# Minibinder variants against an Actinomycetes lipocalin-like protein

The target was a lipocalin-like domain-containing protein from Actinomycetes, and the sequence used may represent just one domain of it. Its binding site was made largely of loops, bordered by strand and helix residues.

Target sequence: MNPDELRKDLVGAWRLVSYRATAVEDGEVVEPFGPRPQGLITYTPGGHMSAQIMRPRRPLFRHGRLEQGLPEELTAAAGGYLAYAGTYEIPEDDLVLHHVELSLFPNWVGTTLARVAGRDGDRLTLSLPEPALIWGARRTGVLVWERAR

Starting binder, 93 residues: GLEEEIELVKEFIEDLEQVKAVQEAYYYGNKALLKETEEKLKEVGGGGLAEYYKEEIELLKEYIAYNKSAIKFNERKIAENEKLLKALEEALQ

Computed backbone of the complex, before any changes:
Amino acid sequence: MNPDELRKDLVGAWRLVSYRATAVEDGEVVEPFGPRPQGLITYTPGGHMSAQIMRPRRPLFRHGRLEQGLPEELTAAAGGYLAYAGTYEIPEDDLVLHHVELSLFPNWVGTTLARVAGRDGDRLTLSLPEPALIWGARRTGVLVWERAR
Amino acid sequence: GLEEEIELVKEFIEDLEQVKAVQEAYYYGNKALLKETEEKLKEVGGGGLAEYYKEEIELLKEYIAYNKSAIKFNERKIAENEKLLKALEEALQ
């Protein structure tokens, strides 16, 4: 799909179906956010994107204020969530670049995250173009999305 | 080289320890919530609210089993990588 076609196809909102990461060395599969992960990714016509991905059942804090979170509560809340937003561009066929302006993980602010876009029927796949360190191995990560209506 | 491999294995261990810490937070948090939800079920006894709590309990058990399995996975991988690291460090000497 050329950049103009892919841009039109991406615009809108998508709900996460699955997140799996497969080890390059031995094909071992993990689900970094467990069974039934939740997520929403949105692409606007104006070139902005936002991604939210979280584990189900993130434990509630004992107190109603975020700043009073216990270390284990903060670990679960942050460690079970991936959130970033910024702009996007499609420099070539099937390649989406996310230019990160805001991120829960501060090390991503100001960086570019590349995703390979694919379609499997009505589902969108966004995958890592190169293996990354995930759960102690170099793994190819694939997120499967379905359009939110 | 060998020094480069040593650093990579150290990074793998650090990643696995971080993942394990997250899974432990979920494991203990979900176990506490399970106990609380079971107490609420006893208090209501029956009806639609009881069915809601029963469904919550089954989902919590699934997530607890996943958290426990993920912890064991990471512990096993840490042990494997620590063994590899020791062997690489001995080869460097």

Two binder helices faced the site, which included the target loop around W135, an arginine-rich target loop from R55 to L60, and the target helix around A76. Below, target residues are always marked as such, and all others belong to the binder.

All structures were computed, and the outcomes came from scoring their interfaces, not from measurement. Each round started from the best design so far, and its mutations were carried forward only where stated.

## Round 1: L16V and L59A

L16V with L59A was far inferior to the starting design by the score. L16 had rested against target W135 and G136, while L59 had only grazed target R36 and R57. The variant could not be placed reliably on the target. A shorter valine may have left a gap at position 16, but the two mutations were not tested separately.

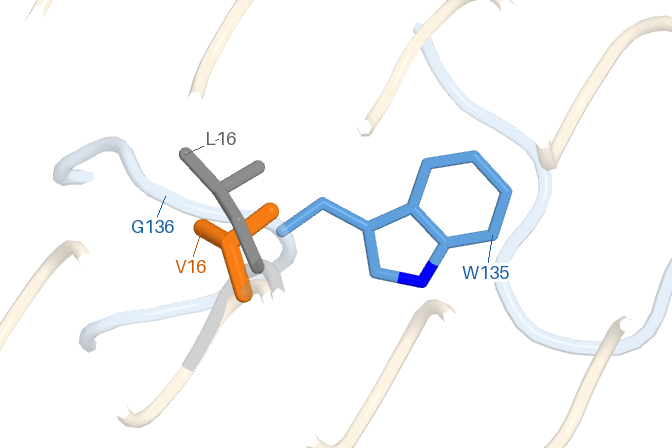
L16V near target W135 and G136, with the variant overlaid on the earlier pose, the old side chain gray, the new one orange and target residues blue. Each close-up shows one of several predicted models, with close polar atoms joined by dashes; the text counts only contacts that most of the models share.

## Round 2: F12L and E62I

F12L and E62I together left the score about unchanged. F12 had packed against target L133 and G136, and E62 had formed a salt bridge with target R36. Neither replacement kept a consistent contact, and the binder adopted a different pose. The old contacts seemed dispensable, although the shift complicated that reading.

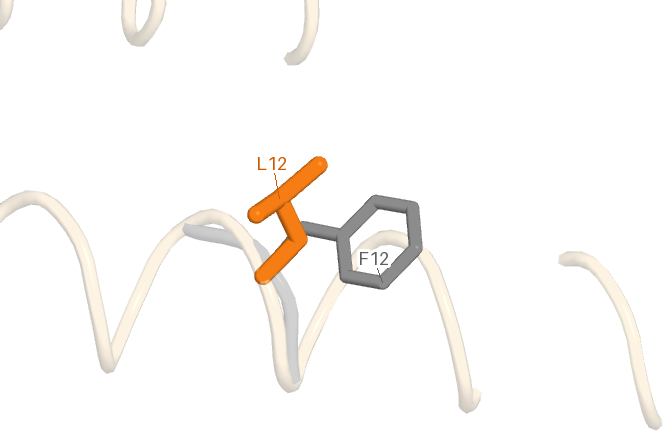
F12L, with the old binder overlaid on the new pose and no target residue near enough to draw.

## Round 3: Y26V and Y63W

By the score, the variant with Y26V and Y63W was inferior. Y26 had nestled among target R55, R58, P59, A76 and G80, hydrogen bonding to the backbone of that alanine. Y63 had lain against target P35, P56 and R57. No dependable pose emerged. Valine has neither tyrosine's reach nor its hydroxyl, a plausible cause, though the bulkier tryptophan could also have contributed.

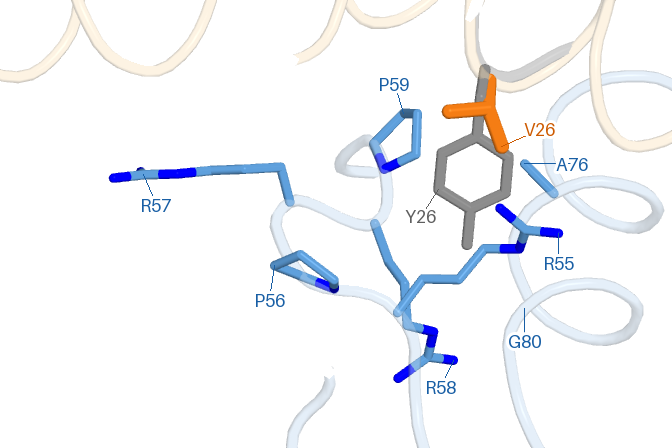
Y26V overlaid on the earlier pose, with target R55 to P59, A76 and G80.

## Round 4: D15N

D15N scored about level with the starting design. Like aspartate, asparagine touched target L133 and hydrogen bonded to the backbone of target W135 and G136. This suggested that shape and hydrogen bonding mattered more here than negative charge.

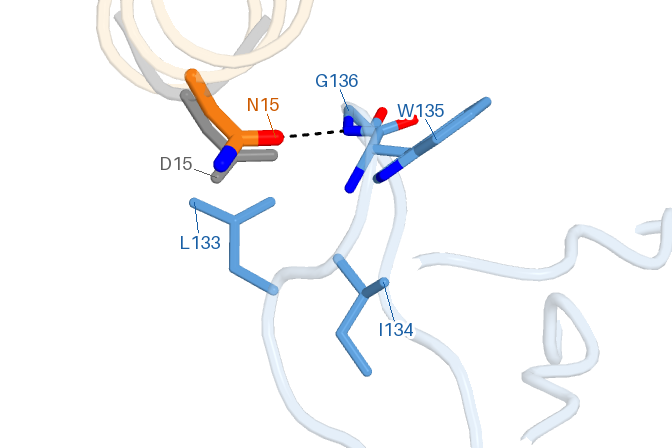
D15N beside target L133, I134, W135 and G136.

## Round 5: K77W

K77W proved far inferior by the score. The lysine, on the second helix, had formed a salt bridge with target E28, whereas the variant's placement was uncertain. Tryptophan cannot supply that charge pairing, and its large ring may also have been hard to accommodate.

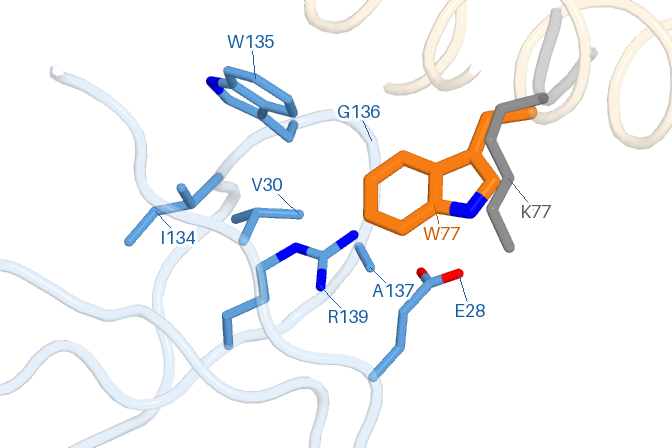
K77W overlaid on the earlier pose, with target residues including E28, V30, W135 and R139.

## Round 6: Y66F

Y66F made no appreciable difference to the score. Removing the hydroxyl ended hydrogen bonding to the backbone of target E31 and G34, but the ring still lay on target G34 and P35. Ring packing therefore appeared to be this position's main contribution.

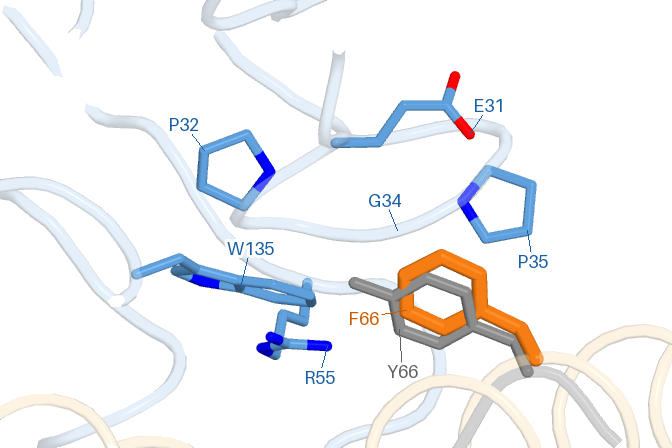
Y66F with target residues including E31, G34 and P35.

## Round 7: Y26L and Y66F

Combining Y26L with Y66F gave a design far inferior by the score. There was no trustworthy pose from which to read new contacts. Since Y66F alone had been neutral, the loss pointed to Y26L. Leucine probably could not bridge the target's arginine-rich loop and helix as tyrosine had, and its side chain offered no hydrogen bond to target A76.

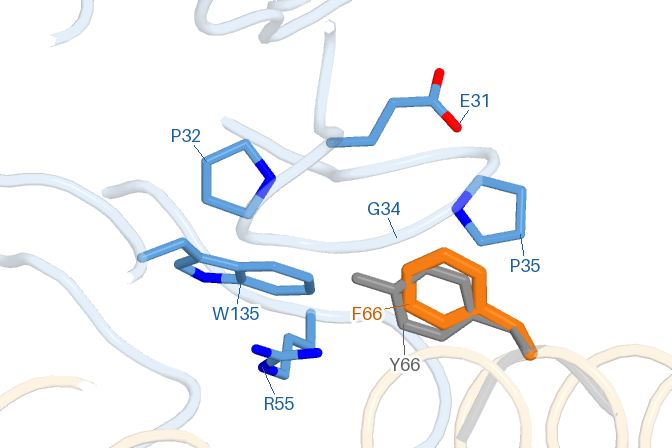
Y66F overlaid on the earlier pose, with target residues including E31, G34 and P35.

## Round 8: A70E

A70E was far superior by the score and was carried forward. Alanine had simply touched target W135. Glutamate kept that contact and reached target R55 to form a salt bridge, the likely source of the gain.

Elsewhere, F12 gained contact with target A137, and E62 lost its salt bridge with target R36. Y66 exchanged its hydrogen bond to the backbone of target E31 for one to that residue's side chain.

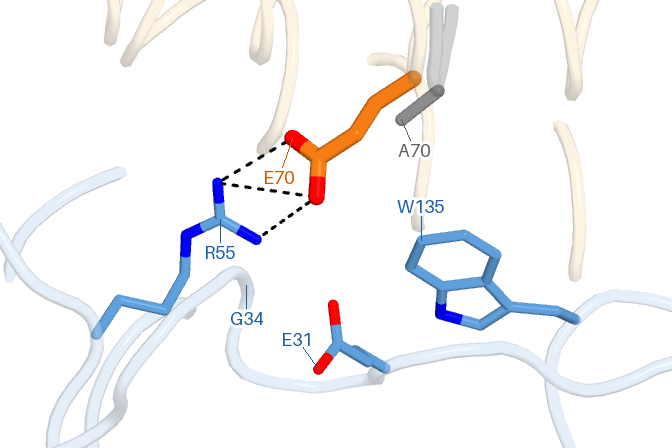
A70E with target E31, G34, R55 and W135.

## Round 9: D15R

With D15R, the design was far inferior by the score to the best design so far. Arginine still touched target L133 but lost the hydrogen bonds to the backbone of target W135 and G136. F12 also came away from target G136 and A137. The long, positive side chain was probably a poor match for a loop that aspartate and asparagine could both engage closely.

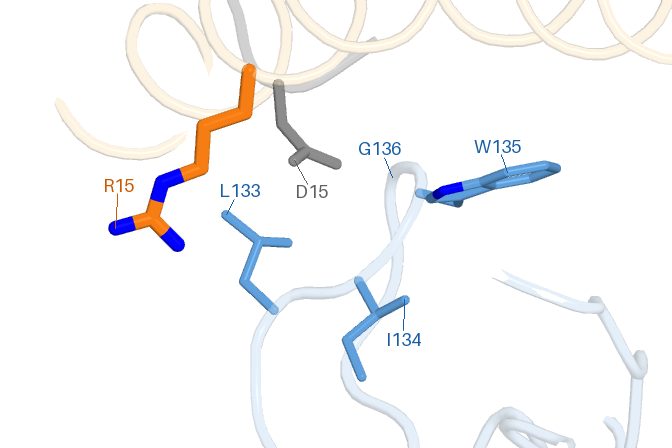
D15R beside target L133, I134, W135 and G136.

## Round 10: Q23L and L33E

The pair Q23L and L33E was superior by the score, and both were kept. Q23 had only brushed target W135, whereas leucine packed against it. L33 had lacked a consistent contact, and glutamate just reached target L60. Added hydrophobic cover for the tryptophan seemed the likelier explanation, but neither mutation was tried alone.

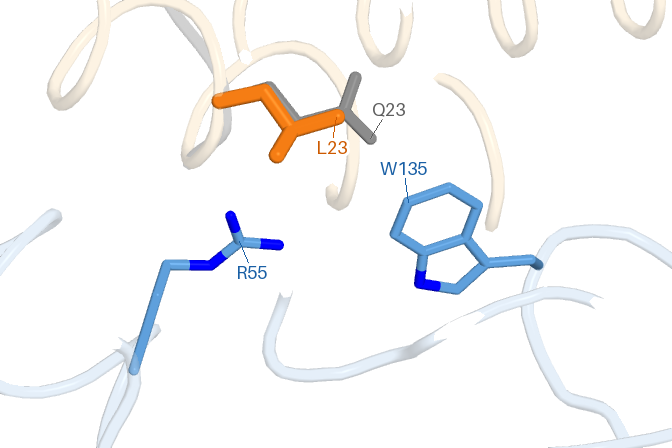
Q23L with target R55 and W135.

## Round 11: A25G and N74E

A25G plus N74E came out far inferior by the score. Alanine had sat against target A76, while glycine merely skimmed target P59 and A76. Position 74 went from light contact with target W135 to packing against it. E33 gained a salt bridge with target R57, and Y26 lost contact with target G80. Glycine may have loosened the first helix, or a further carboxylate near E70 may have been unfavorable.

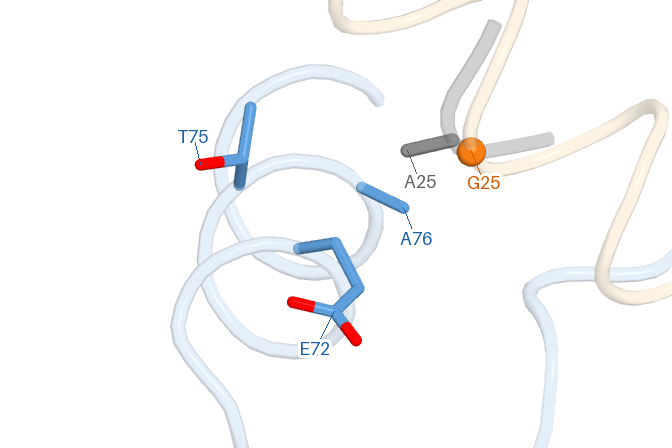
A25G facing target E72, T75 and A76.

## Round 12: L23K and F73M

L23K and F73M yielded a variant inferior by the score. Lysine still lay on target W135 but brought positive charge close to target R55. Methionine also retained target W135, while losing phenylalanine's contacts with target E28 and V30. Repulsion, reduced packing or both may have outweighed a new salt bridge from E33 to target R57 and new hydrogen bonds from N67 to target R55 and N74 to target W135.

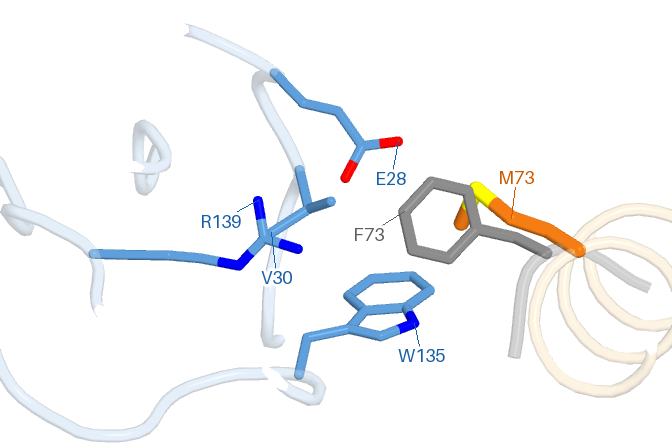
F73M with target E28, V30, W135 and R139.

## Round 13: F73Y

The score was essentially the same after F73Y. Tyrosine preserved the ring's packing on target E28, V30 and W135 and added hydrogen bonds to target E28 and R139. These brought no evident benefit, perhaps because they replaced similar bonds to water.

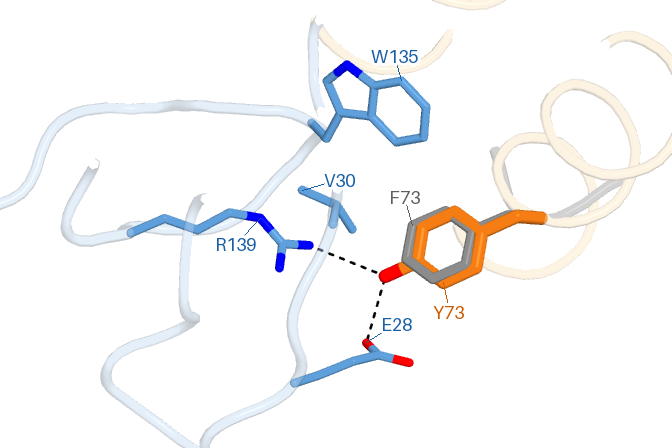
F73Y with target E28, V30, W135 and R139.

## Round 14: Y63D

Y63D was roughly on a par with the best design so far. Tyrosine had packed on target P35, P56 and R57. Aspartate kept only the last of these contacts but formed salt bridges with target R36 and R57, so charge pairing apparently made up for the missing ring.

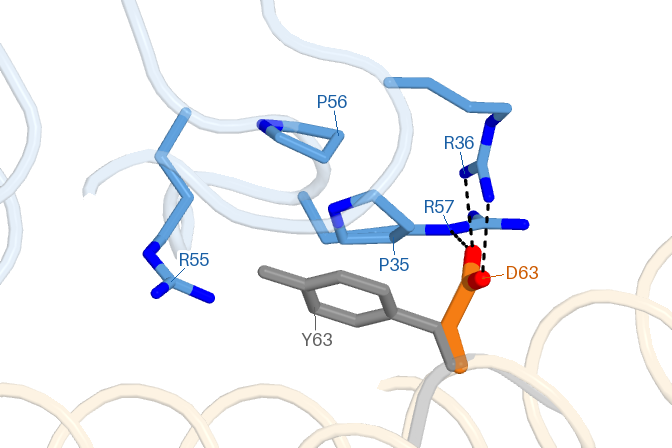
Y63D among target P35, R36, R55, P56 and R57.

## Round 15: L16I and Y66L

Together, L16I and Y66L were far inferior by the score. Position 16 kept target G136 but lost target W135, and position 66 kept target P35 but lost target E31 and G34. Y26 also parted from target R57 and Y63 from target P35, while K77 approached the like charge of target R139. Both replacements were hydrophobic, so shape was probably the difficulty, at either or both positions.

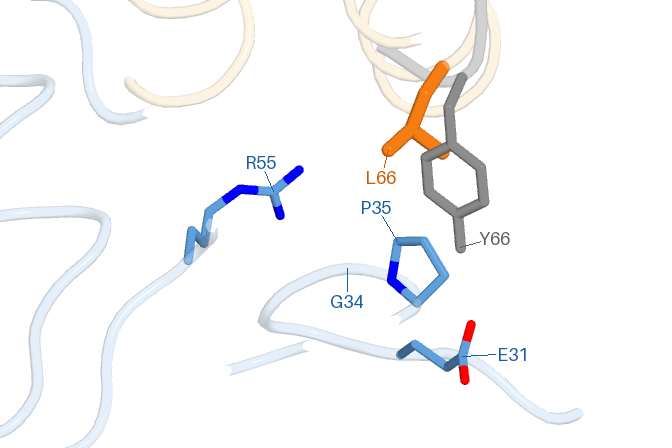
Y66L with target E31, G34, P35 and R55.

## Round 16: F12A and N74V

F12A with N74V was superior by the score, and this variant became the best design so far. Alanine retained target G136 while giving up target L133 and A137. Valine packed against target W135, which asparagine had hardly reached. Closer hydrophobic contact there may have explained the gain, though the individual effects remained unknown.

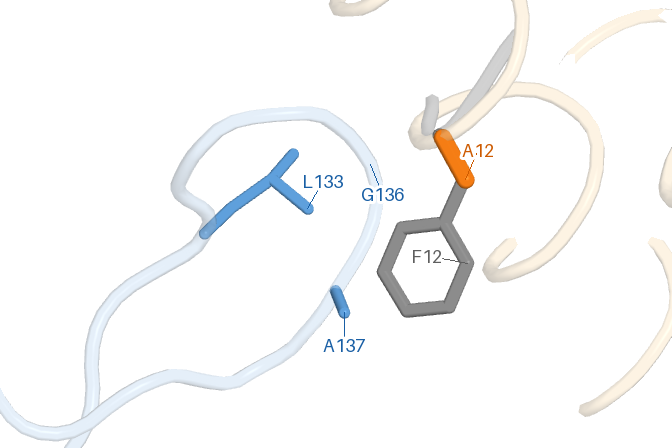
F12A near target L133, G136 and A137.

## Round 17: D15H and L16D

By the score, D15H combined with L16D was far inferior. Histidine touched target L133 but lost the hydrogen bonds to the backbone of target W135 and G136. D16 still met target W135 and hydrogen bonded to the backbone of target G136, but put a charge where leucine had provided nonpolar packing. Either change could have been costly. In addition, A12 left target G136, E33 lost a hydrogen bond to the backbone of target L60, and K77 neared positive target R139.

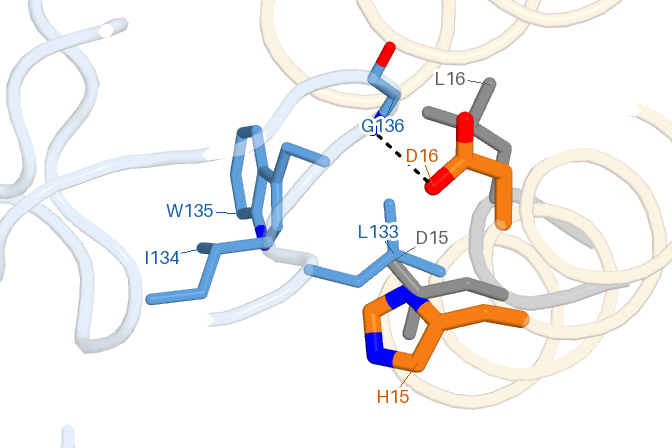
D15H and L16D beside target L133, I134, W135 and G136.

## The final design

The best design overall came from round 16 and carried F12A, Q23L, L33E, A70E and N74V. It was far superior to the start by the score, and its interface was predicted with confidence.

Final sequence: GLEEEIELVKEAIEDLEQVKAVLEAYYYGNKAELKETEEKLKEVGGGGLAEYYKEEIELLKEYIAYNKSEIKFVERKIAENEKLLKALEEALQ

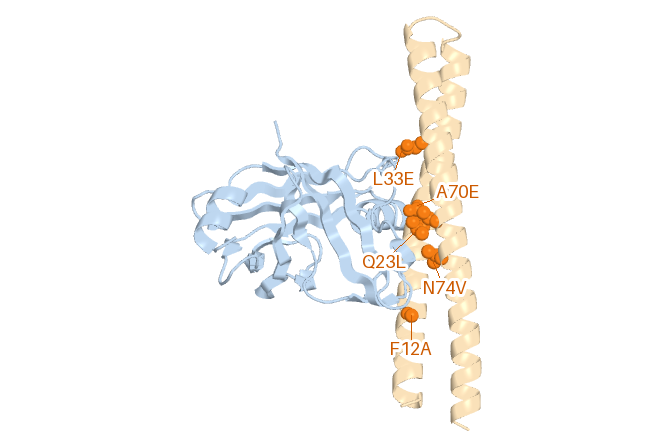
The final complex, with the target pale blue, the binder pale orange and side chains that differ from the start as orange spheres.

## What the target wanted from a binder

The predictions favored surrounding target W135 with hydrophobic side chains, supplied by L16, V19, L23, F73 and V74. Glutamate at position 70, touching that tryptophan and pairing with target R55, gave the clearest single gain. Also favored were a short hydrogen-bonding residue at 15 (aspartate or asparagine), tyrosine at 26, lysine at 77 opposite target E28, and phenylalanine or tyrosine at 66 and 73. Position 63 accepted tyrosine or aspartate, and position 12 did not need a large side chain.

The predictions disfavored arginine at 15, tryptophan at 77 and, very probably, aliphatic replacements at 26. Paired mutations argued more tentatively against histidine at 15, beta-branched or charged residues at 16, positive charge at 23, glycine at 25, negative charge at 74, and loss of the ring at 66 or 73.